# Reviewing an antibody Fv against a Lachnospiraceae acyltransferase

The target is an acyltransferase from Lachnospiraceae, possibly a single domain of the enzyme. Its site combines strands and loops, mostly toward the C-terminus. All structures and binding outcomes here are computed, and none has been tested experimentally.

Target sequence: MTTGPCYIKIIENAKCRIGDKVFMNHNCSITCAKEITIGGNCNLANNIVIVDHDHNIGDTGVVAGLNSKLIYIGNNVWIGANVTILKGVIIGDDAIVAAGAVVRQDIPNCEIWGGVPARKICKLGERYVN

Starting Fv: VH: EVQLVESGGGLVKPGGSLKLSCTASGFTFSSHFMSWVRQTPEKRLEWVAFIYKDGSKTYYPDTVKGRFTISRDNAENTLYLQMSSLKSEDTAIYYCARHNTPAIAYWGLGTTLTVSS VL: DIQMTQSPSSLSASLGGRVTITCKASQDIEELIAWYQHKPGKGPRLLIHYASNLQPGIPSRFSGSGSGRDYSFSISNLEPEDVATYYCLQIIYGQSFGAGTKLELK

Here is the predicted structure of the unmutated complex.
């Protein structure tokens, strides 16, 4: 599962499911307030942050309560170092998330996304068609 | 242990045909994208075919498109490369290659094709 | 097509030394580069993927780095088993290999 320290926090009544043969490098942080699912055969590089919530914001700053949306990560996904995956994101099977990306949109199957905020770089079929 | 074993290489005259096979073991074959990659006599590595895990899509470089066909039989854990209209420049060692996102992670030992008159 | 320009074409270095091999891509490849070791009579062996990630079972004396178009691969504390040809591969747009670097020990 992992070869270094990782942080997994599950808030009461939240669900966190991690499939078979998932590798997490060191310093990954998963904070689950609602639901986070990671499929099988995924590889998570170091310093990844997965968080399915943020705090509610009032007129003068942070207020009590959480704004949560589930995160789903499919099978055979590669997630580069220093990637942040935000609430409500669905990542399809065989996707690649480039290092340093901040993911706040869904990533379809077989696509490569990167940047801040993450955007599509290419799709598997497009990678092989000239 | 992941194993990829190529077979079917040999000597063929220009214009001829040959079918390569690759038998896979030690992993769930149907869960992986596969490629054929060749090494030319000049020691260059060249991709020649790519196939989806379920066989539904295939891709080729222009150098072999229309002449080579990659296929797979997931029930028999076997990858194929059907080659036709062979040219002398197709002379190479052909490797069966298994993809692990984001790289080609495992290769066979190769099988040699020689196209010569 | 993305061209991968690999340098140098050959290297000679001493046991215990350090070597560096470079690959320059014709365009940004988003760190989707892998490095392979190839010995005659064997299949290529994956050493580094995603620019800097060691494949399981590969000694830490192998390393990779880079971004954008410019990538490097290094071997420290050279051992006799490191005599081989080394290749880079980009996989973001099709598959393109570098021309290879033949490493020999002095």
């Amino acid at each position: 599962m992992t070869t270094g320290p990782c942080y997994i926090k599950i808030i009461e009544n939240a669900k966190c499911r991690i499939g078979d043969k998932v590798f997490m490098n060191h310093n990954c942080s998963i904070t689950c307030a609602k639901e986070i699912t990671i499929g099988g055969n995924c590889n998570l590089a170091n310093n990844i942050v997965i968080v399915d919530h943020d705090h509610n914001i009032g007129d003068t700053g942070v207020v009590a309560g959480l704004n949560s949306k589930l995160i789903y990560i499919g099978n055979n996904v590669w997630i580069g170092a220093n990637v942040t995956i935000l609430k409500g994101v669905i990542i399809g099977d065989d996707a690649i998330v480039a290092a340093g990306a901040v993911v706040r949109q869904d990533i379809p199957n077989c696509e490569i996304w990167g940047g801040v905020p993450a955007r599509k770089i290419c799709k598997l079929g497009e990678r092989y068609v000239n | 242990e992941v194993q990829l074993v190529e077979s079917g290489g040999g000597l063929v005259k220009p214009g001829g045909s040959l079918k390569l096979s690759c038998t896979a073991s030690g992993f769930t074959f149907s869960s992986h994208f596969m490629s054929w990659v060749r090494q030319t006599p000049e020691k260059r590595l060249e991709w020649v075919a790519f196939i989806y895990k379920d066989g539904s899509k295939t891709y080729y470089p222009d150098t072999v498109k229309g002449r080579f066909t990659i296929s797979r039989d997931n029930a028999e854990n076997t990858l194929y490369l059907q080659m036709s209209s062979l040219k002398s420049e197709d002379t190479a060692i052909y490797y069966c290659a298994r993809h692990n996102t984001p790289a080609i992670a495992y290769w066979g030992l190769g099988t040699t094709l020689t196209v010569s008159s | 097509d993305i061209q991968m320009t690999q340098s140098p074409s050959s290297l000679s270095a001493s046991l215990g030394g350090r070597v560096t091999i470079t690959c320059k891509a014709s365009q940004d490849i988003e760190e989707l580069i892998a490095w392979y070791q190839h010995k005659p009579g064997k299949g290529p062996r994956l050493l580094i993927h995603y620019a800097s990630n060691l494949q399981p079972g590969i000694p830490s004396r192998f390393s990779g780095s880079g971004s954008g178009r410019d990538y490097s691969f290094s071997i420290s504390n050279l051992e006799p088993e490191d005599v081989a040809t080394y290749y880079c591969l980009q996989i973001i747009y099709g598959q393109s290999f570098g021309a290879g670097t033949k490493l020999e020990l002095k």

Binder residues carry HC (heavy chain) or LC (light chain), while unprefixed residues belong to the target. Numbering is sequential along each chain.

Initially, the heavy chain covers Leu124 and Tyr128 with aromatic rings and pairs HC Lys53 with Asp94. The light chain touches Trp78, Ile96, Ile112, Ile121 and the target's tail. This design is the first running best.

## Trial 1: HC Phe50Ile + HC Tyr52Val + LC Tyr50Asp

These changes yield a binder predicted to grip the target far less firmly than the running best. The two CDR-H2 rings originally rest on Leu124, while LC Tyr50 in CDR-L2 lies against Trp78 and hydrogen bonds to the Ala99 backbone. The variant has no reliable pose, plausibly because smaller side chains cannot cover these nonpolar surfaces.

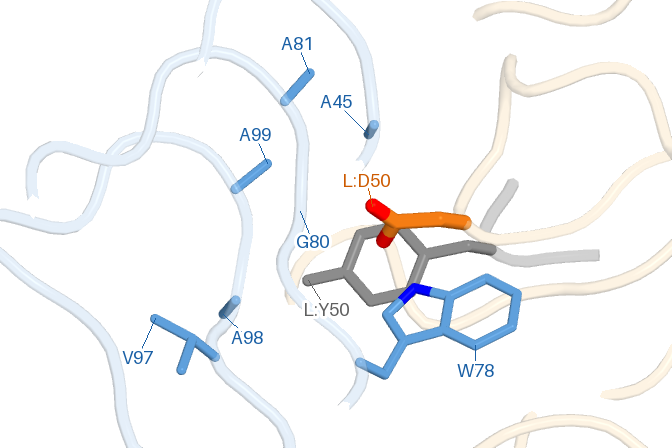
LC Tyr50Asp near Trp78 and Ala99, with the old side chain gray, the new one orange and target residues blue. Dashes in these pictures mark polar contacts in a single prediction; the text follows the consensus of the predictions, so the two can differ.

## Trial 2: HC Tyr52Arg + LC Tyr50Arg

This variant is expected to lose much of its affinity. The model cannot place it with confidence. Arginine is long, but its flexibility and charge may make it a poor substitute for the rings against Leu124 and Trp78.

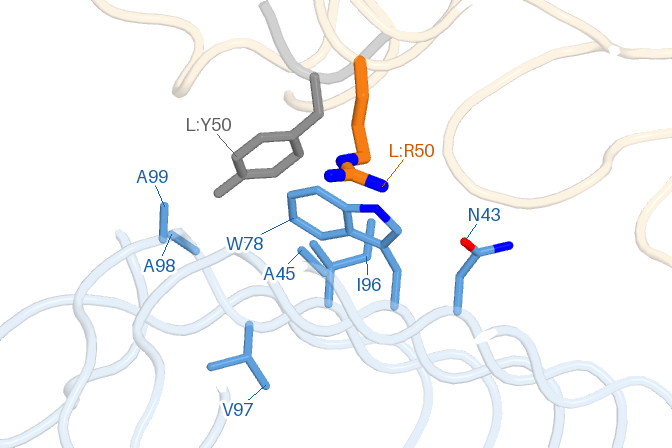
LC Tyr50Arg beside Trp78, Ile96 and Ala99.

## Trial 3: HC Phe50Tyr + LC Ile92Pro

Per the model, this pair probably lowers affinity sharply. HC Phe50 normally meets Leu124 and Tyr128, and LC Ile92 meets Ile121. No dependable pose emerges to show whether the added hydroxyl or a proline-constrained CDR-L3 is responsible.

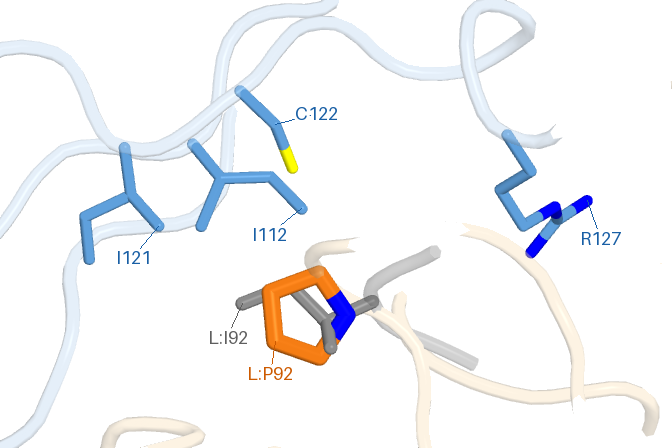
LC Ile92Pro with Ile112, Ile121 and Cys122.

## Trial 4: HC Lys57Glu + LC Glu31Asp

Predicted status of this pair: affinity greatly improved over the running best. HC Lys57 in CDR-H2 has no lasting contact, whereas glutamate forms a salt bridge with Lys123. LC position 31 in CDR-L1 stays unengaged either way. Elsewhere, HC Asp62 pairs with Arg127 and HC Trp47 settles against it, while HC Phe50 leaves Leu124.

Putting an acid in place of a like charge near Lys123 is the likelier explanation, although neither change is tested alone. Both carry forward in the new running best.

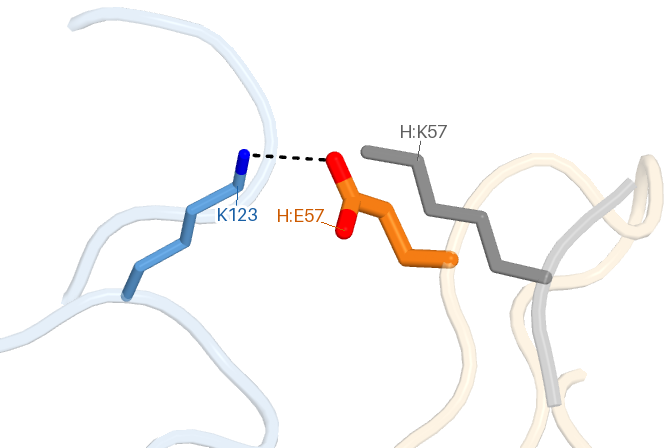
HC Lys57Glu next to Lys123.

## Trial 5: HC Phe33Leu + LC Glu30Lys

Bottom line on this pair: predicted binding essentially unaffected. In CDR-H1, HC Leu33 keeps the contact with Asp94 and trades Leu124 for Cys110, while HC Phe50 returns to Leu124. LC Glu30 touches Ala98 and Ile121, but lysine only grazes Ile121. Both positions appear to have some latitude. The running best stays.

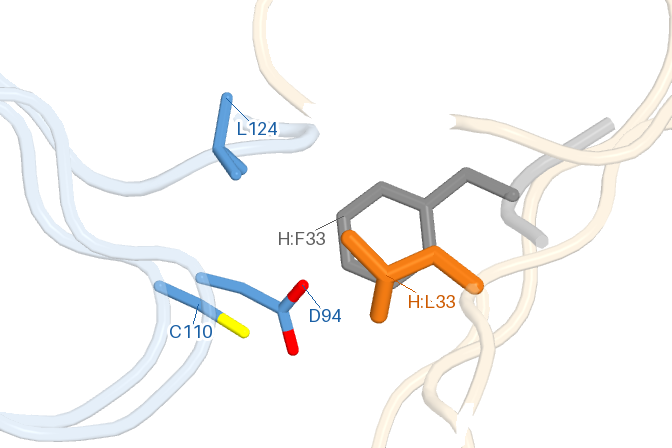
HC Phe33Leu among Asp94, Cys110 and Leu124.

## Trial 6: HC Tyr52Leu + LC Ile92Leu

The modelled binder should bind less avidly than the running best. HC Tyr52 now spans Cys110, Lys123 and Leu124 and hydrogen bonds to the Leu124 backbone, whereas leucine merely brushes Leu124. LC Leu92 gives up Ile112 and Ile121 for a backbone hydrogen bond to Arg127, and the pose moves. Shape seems to matter here as well as hydrophobicity.

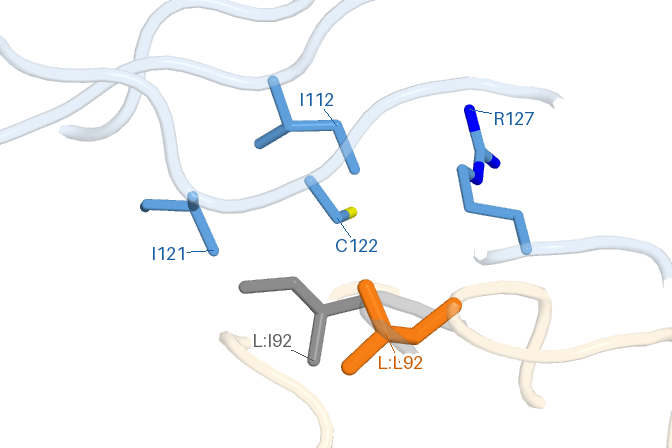
LC Ile92Leu with Ile112, Ile121 and Arg127.

## Trial 7: HC Tyr59Ser + HC Thr101Trp + LC Tyr93Ile

This trio yields a binder with a much weaker predicted grip. HC Tyr59 in CDR-H2 covers Gly125 and Glu126, but serine hardly reaches Gly125. LC Ile93 keeps Cys122 and adds Arg127, yet loses the tyrosine's contacts with Ile121 and Tyr128. In CDR-H3, HC Trp101 extends beyond Ile96 to Asp94 and Leu124, apparently without making up for the missing rings.

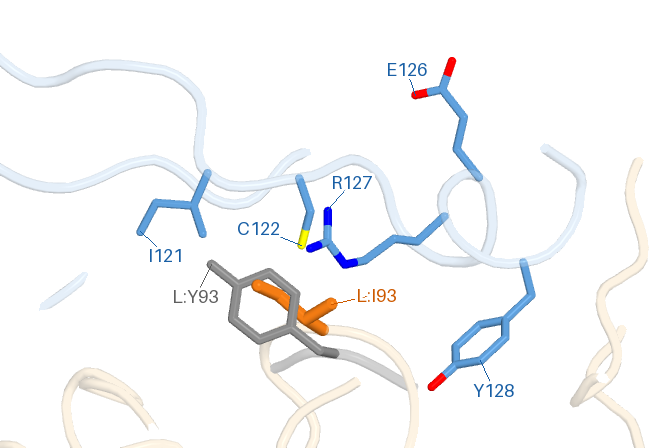
LC Tyr93Ile near Ile121, Cys122, Arg127 and Tyr128.

## Trial 8: HC Pro102Glu + LC Gly94Asp

This variant is predicted to lose affinity heavily. In the running best, HC Pro102 in CDR-H3 rests on Trp78, and LC Gly94 in CDR-L3 forms a main-chain hydrogen bond with Glu126. The variant finds no convincing pose. Carboxylates may be unwelcome both against the indole and near the acidic Glu126.

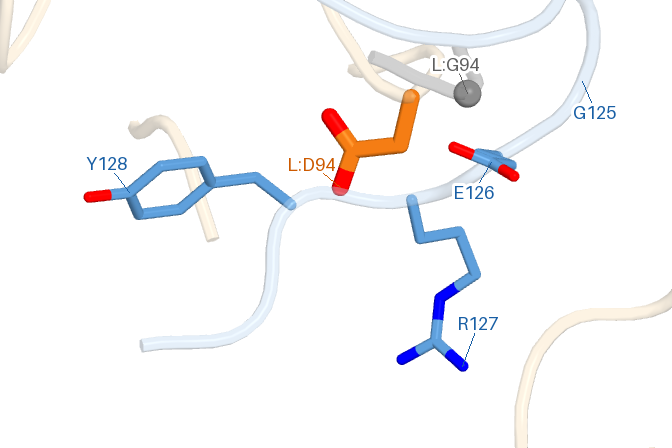
LC Gly94Asp laid onto the earlier design's pose, beside Glu126 and Arg127.

## Trial 9: HC Phe50Val + LC Tyr50His + LC Tyr93Leu

Per the model, these changes probably cut affinity severely. They replace the side chains facing Gly125, the Trp78–Gly80 patch and the Ile121–Cys122–Tyr128 cluster, respectively. Each replacement is smaller, so lost coverage is a reasonable guess, but the pose is too uncertain to confirm it.

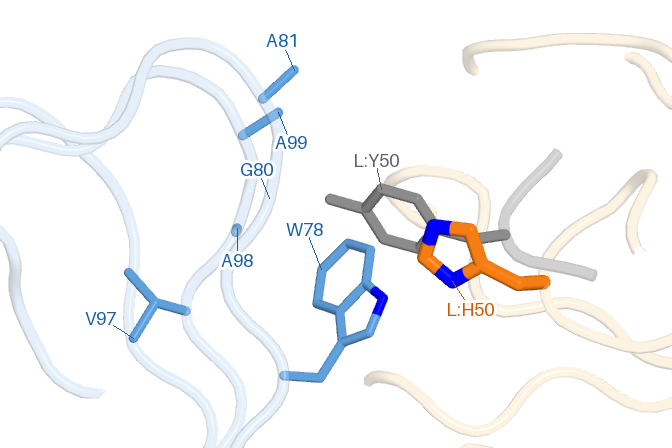
LC Tyr50His near Trp78, Gly80 and Ala99.

## Trial 10: LC Tyr50Asn + LC Gly94His

Predicted status of this pair: affinity greatly diminished versus the running best. LC Asn50 still touches Trp78 but loses Gly80 and the Ala99 hydrogen bond. LC His94 bonds to the backbone of Arg127 instead of Glu126 and leans on Val129 and Asn130. The binder shifts, and HC Tyr52 loses Lys123 and its Leu124 hydrogen bond. A projecting side chain at LC 94 may disturb how the tail sits.

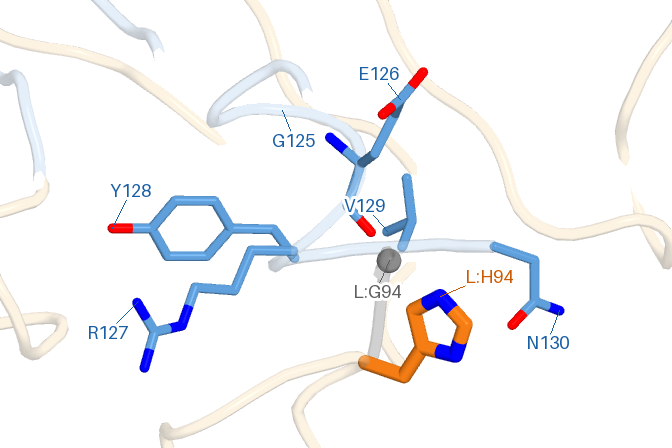
LC Gly94His alongside the target's tail, from Gly125 to Asn130.

## Trial 11: HC Tyr59Met + LC Tyr50His + LC Gly94Arg

Bottom line on this trio: much poorer predicted binding. The changes remove the ring over Gly125 and Glu126, shrink the ring on Trp78 and add a long side chain where glycine meets the target backbone. With no trustworthy pose, their effects cannot be separated.

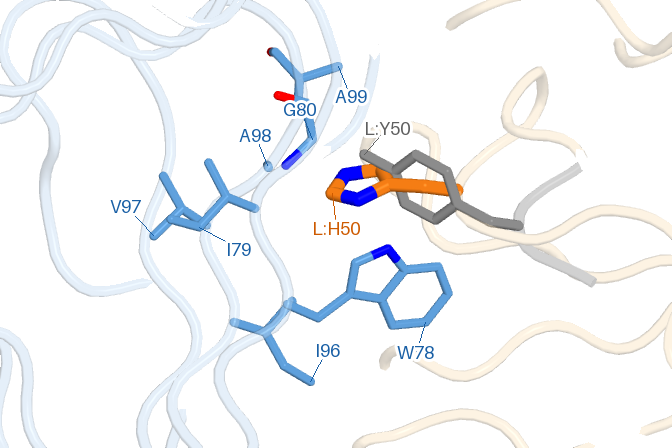
LC Tyr50His with Trp78, Gly80, Ile96 and Ala99.

## Trial 12: HC Phe50Ile + HC Tyr52Ala + HC Tyr59Gln

This binder is expected to bind far less avidly than the running best. HC Ile50 keeps Gly125 and adds Leu124, and HC Gln59 still reaches Gly125 and Glu126. HC Ala52, however, loses all the tyrosine's contacts with Cys110, Lys123 and Leu124. That makes HC 52 the leading suspect, though all three rings disappear together.

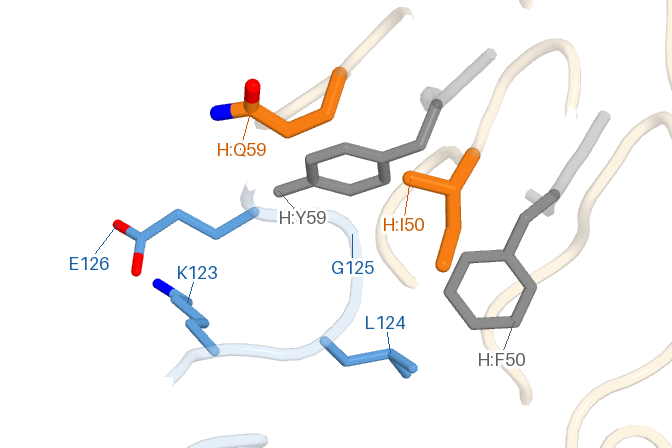
HC Tyr59Gln and HC Phe50Ile along Lys123, Leu124, Gly125 and Glu126.

## Trial 13: LC Gln27Phe + LC Leu32Met + LC Gly94Gln

These changes yield a binder modelled to hold the target far less firmly. In CDR-L1, LC Phe27 loses glutamine's hydrogen bond and packing with Tyr128, and LC Met32 loses leucine's contacts with Ile96 and Ile112. LC Gln94 abandons Glu126 for Asn130. The pose shifts, with the same HC Tyr52 losses as in trial 10, again suggesting crowding at LC 94.

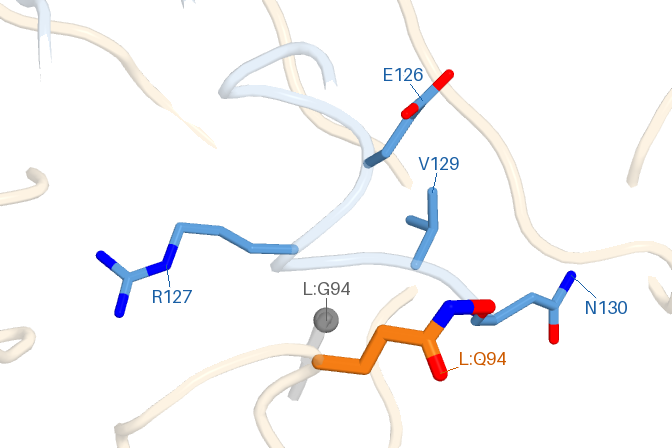
LC Gly94Gln near Glu126, Arg127 and Asn130, with the old binder laid onto the new pose.

## Trial 14: HC Phe33Ile + HC Pro102Ala + LC Tyr93Arg

This variant should suffer a large loss of predicted affinity. HC Ile33 keeps Asp94 but loses Leu124, and HC Ala102 retains proline's contact with Trp78. LC Arg93 leaves Ile121, Cys122 and Tyr128 for Val129, while HC Tyr52 detaches from Lys123 and Leu124. Since HC 33 also loses Leu124 in trial 5 without evident cost, the missing LC 93 ring seems a likelier cause.

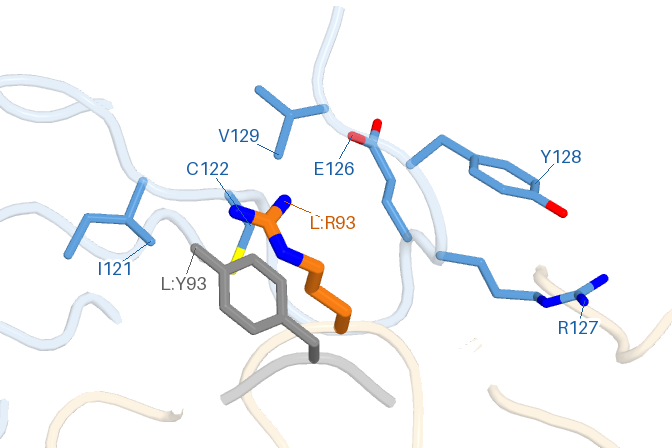
LC Tyr93Arg with Ile121, Cys122, Tyr128 and Val129.

## Trial 15: HC Tyr52Trp + HC Tyr59Val + LC Ile92Ala

Per the model, this trio probably reduces affinity drastically. No credible pose results. Tryptophan may be too bulky for the space by Cys110 and Lys123, valine may leave Gly125 and Glu126 uncovered, and alanine may fall short of Ile112 and Ile121.

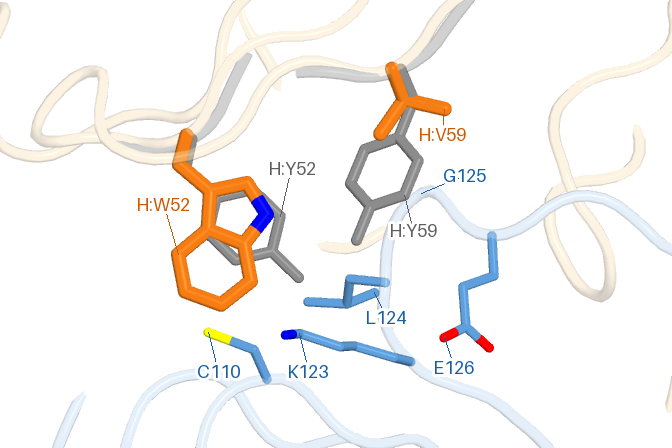
HC Tyr52Trp and HC Tyr59Val laid onto the earlier design's pose, near Cys110 and Lys123 through Glu126.

## Trial 16: HC Tyr52Phe + LC Glu30Phe + LC Gly94Pro

Predicted status of this trio: affinity improved over the running best. HC Phe52 keeps Cys110 and Lys123 but gives up Leu124, including the hydrogen bond, so the ring seems more important than the hydroxyl. LC Phe30 drops Ala98 and offers Ile121 a nonpolar partner in place of an acid. LC Pro94 trades the Glu126 backbone bond for packing against Arg127. Unlike the other replacements there, proline is compact and may steady the loop.

Nearby, LC Ile92 gains Tyr128 and LC Tyr93 gains Leu124. No single change can take the credit, and all three enter the new running best.

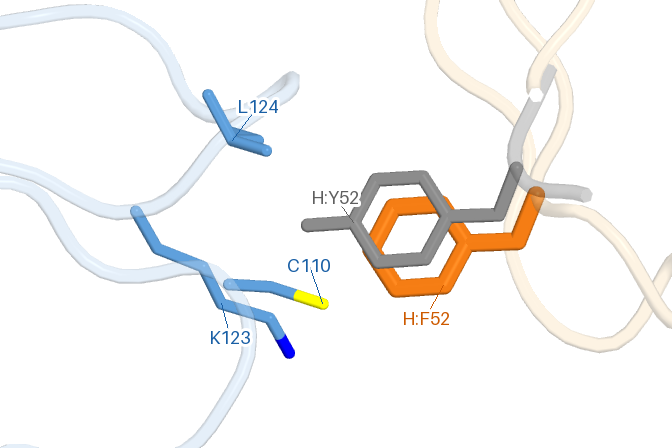
HC Tyr52Phe with Cys110, Lys123 and Leu124.

## Trial 17: HC Tyr59His + LC Tyr50Asp + LC Pro94Gly

Bottom line on this trio: far poorer computed binding. HC His59 keeps Gly125 and Glu126 and adds a hydrogen bond to the Gly125 backbone. LC Asp50 still touches Trp78, though LC Asn53 no longer does. LC Gly94 exchanges Arg127 packing for its former Glu126 bond. These contacts do not explain so large a drop, although a carboxylate is probably a poor partner for the indole.

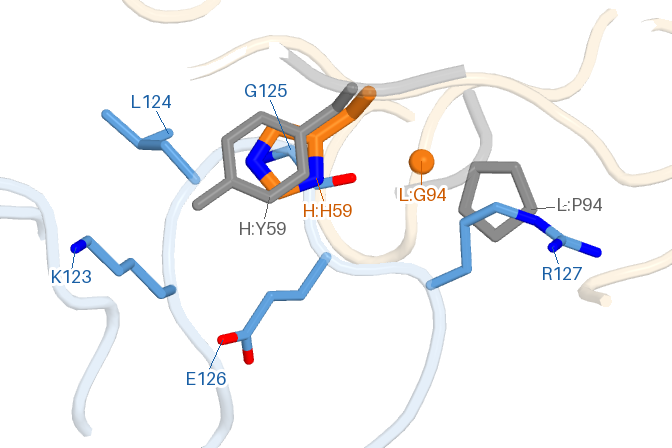
HC Tyr59His and LC Pro94Gly beside Gly125, Glu126 and Arg127.

## What this target wants

The best design comes from trial 16 and carries HC Tyr52Phe + HC Lys57Glu + LC Glu30Phe + LC Glu31Asp + LC Gly94Pro. Its interface is confidently modelled, and its predicted binding is far better than the starting design's.

Final Fv: VH: EVQLVESGGGLVKPGGSLKLSCTASGFTFSSHFMSWVRQTPEKRLEWVAFIFKDGSETYYPDTVKGRFTISRDNAENTLYLQMSSLKSEDTAIYYCARHNTPAIAYWGLGTTLTVSS VL: DIQMTQSPSSLSASLGGRVTITCKASQDIFDLIAWYQHKPGKGPRLLIHYASNLQPGIPSRFSGSGSGRDYSFSISNLEPEDVATYYCLQIIYPQSFGAGTKLELK

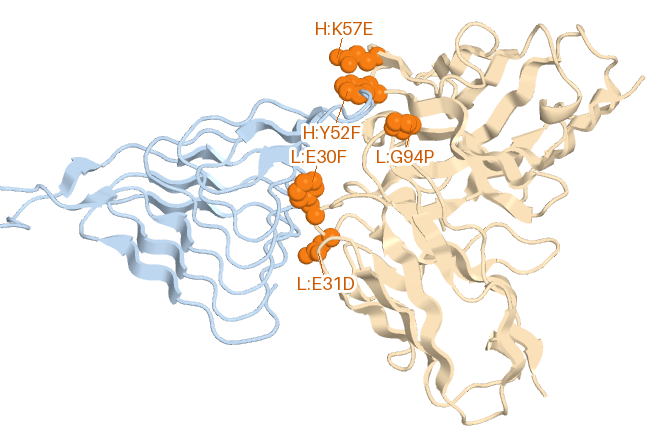
The final complex, with the target pale blue, the binder pale orange and side chains that differ from the start as orange spheres.

The predictions favor aromatic coverage: LC Tyr50 on Trp78, HC Phe50 and HC Tyr59 along Leu124 to Glu126, and LC Tyr93 on Leu124 and Gly125, with its backbone bonded to Tyr128. HC 52 suits phenylalanine or tyrosine against Cys110 and Lys123. Nonpolar LC Phe30, LC Leu32, LC Ile92 and HC Pro102 meet Ile121, Ile112, Tyr128 and Ile96, respectively.

They also favor complementary charges: HC Glu57 with Lys123, HC Lys53 with Asp94, and HC Asp62 and LC Asp1 with Arg127.

Because the changes always come in groups, the cautions are inferences. The models argue against replacing HC Phe50, HC Tyr59, LC Tyr50, LC Ile92 or LC Tyr93, against aliphatic, charged or oversized residues at HC 52, and against projecting side chains at LC 94, where proline or glycine fits best.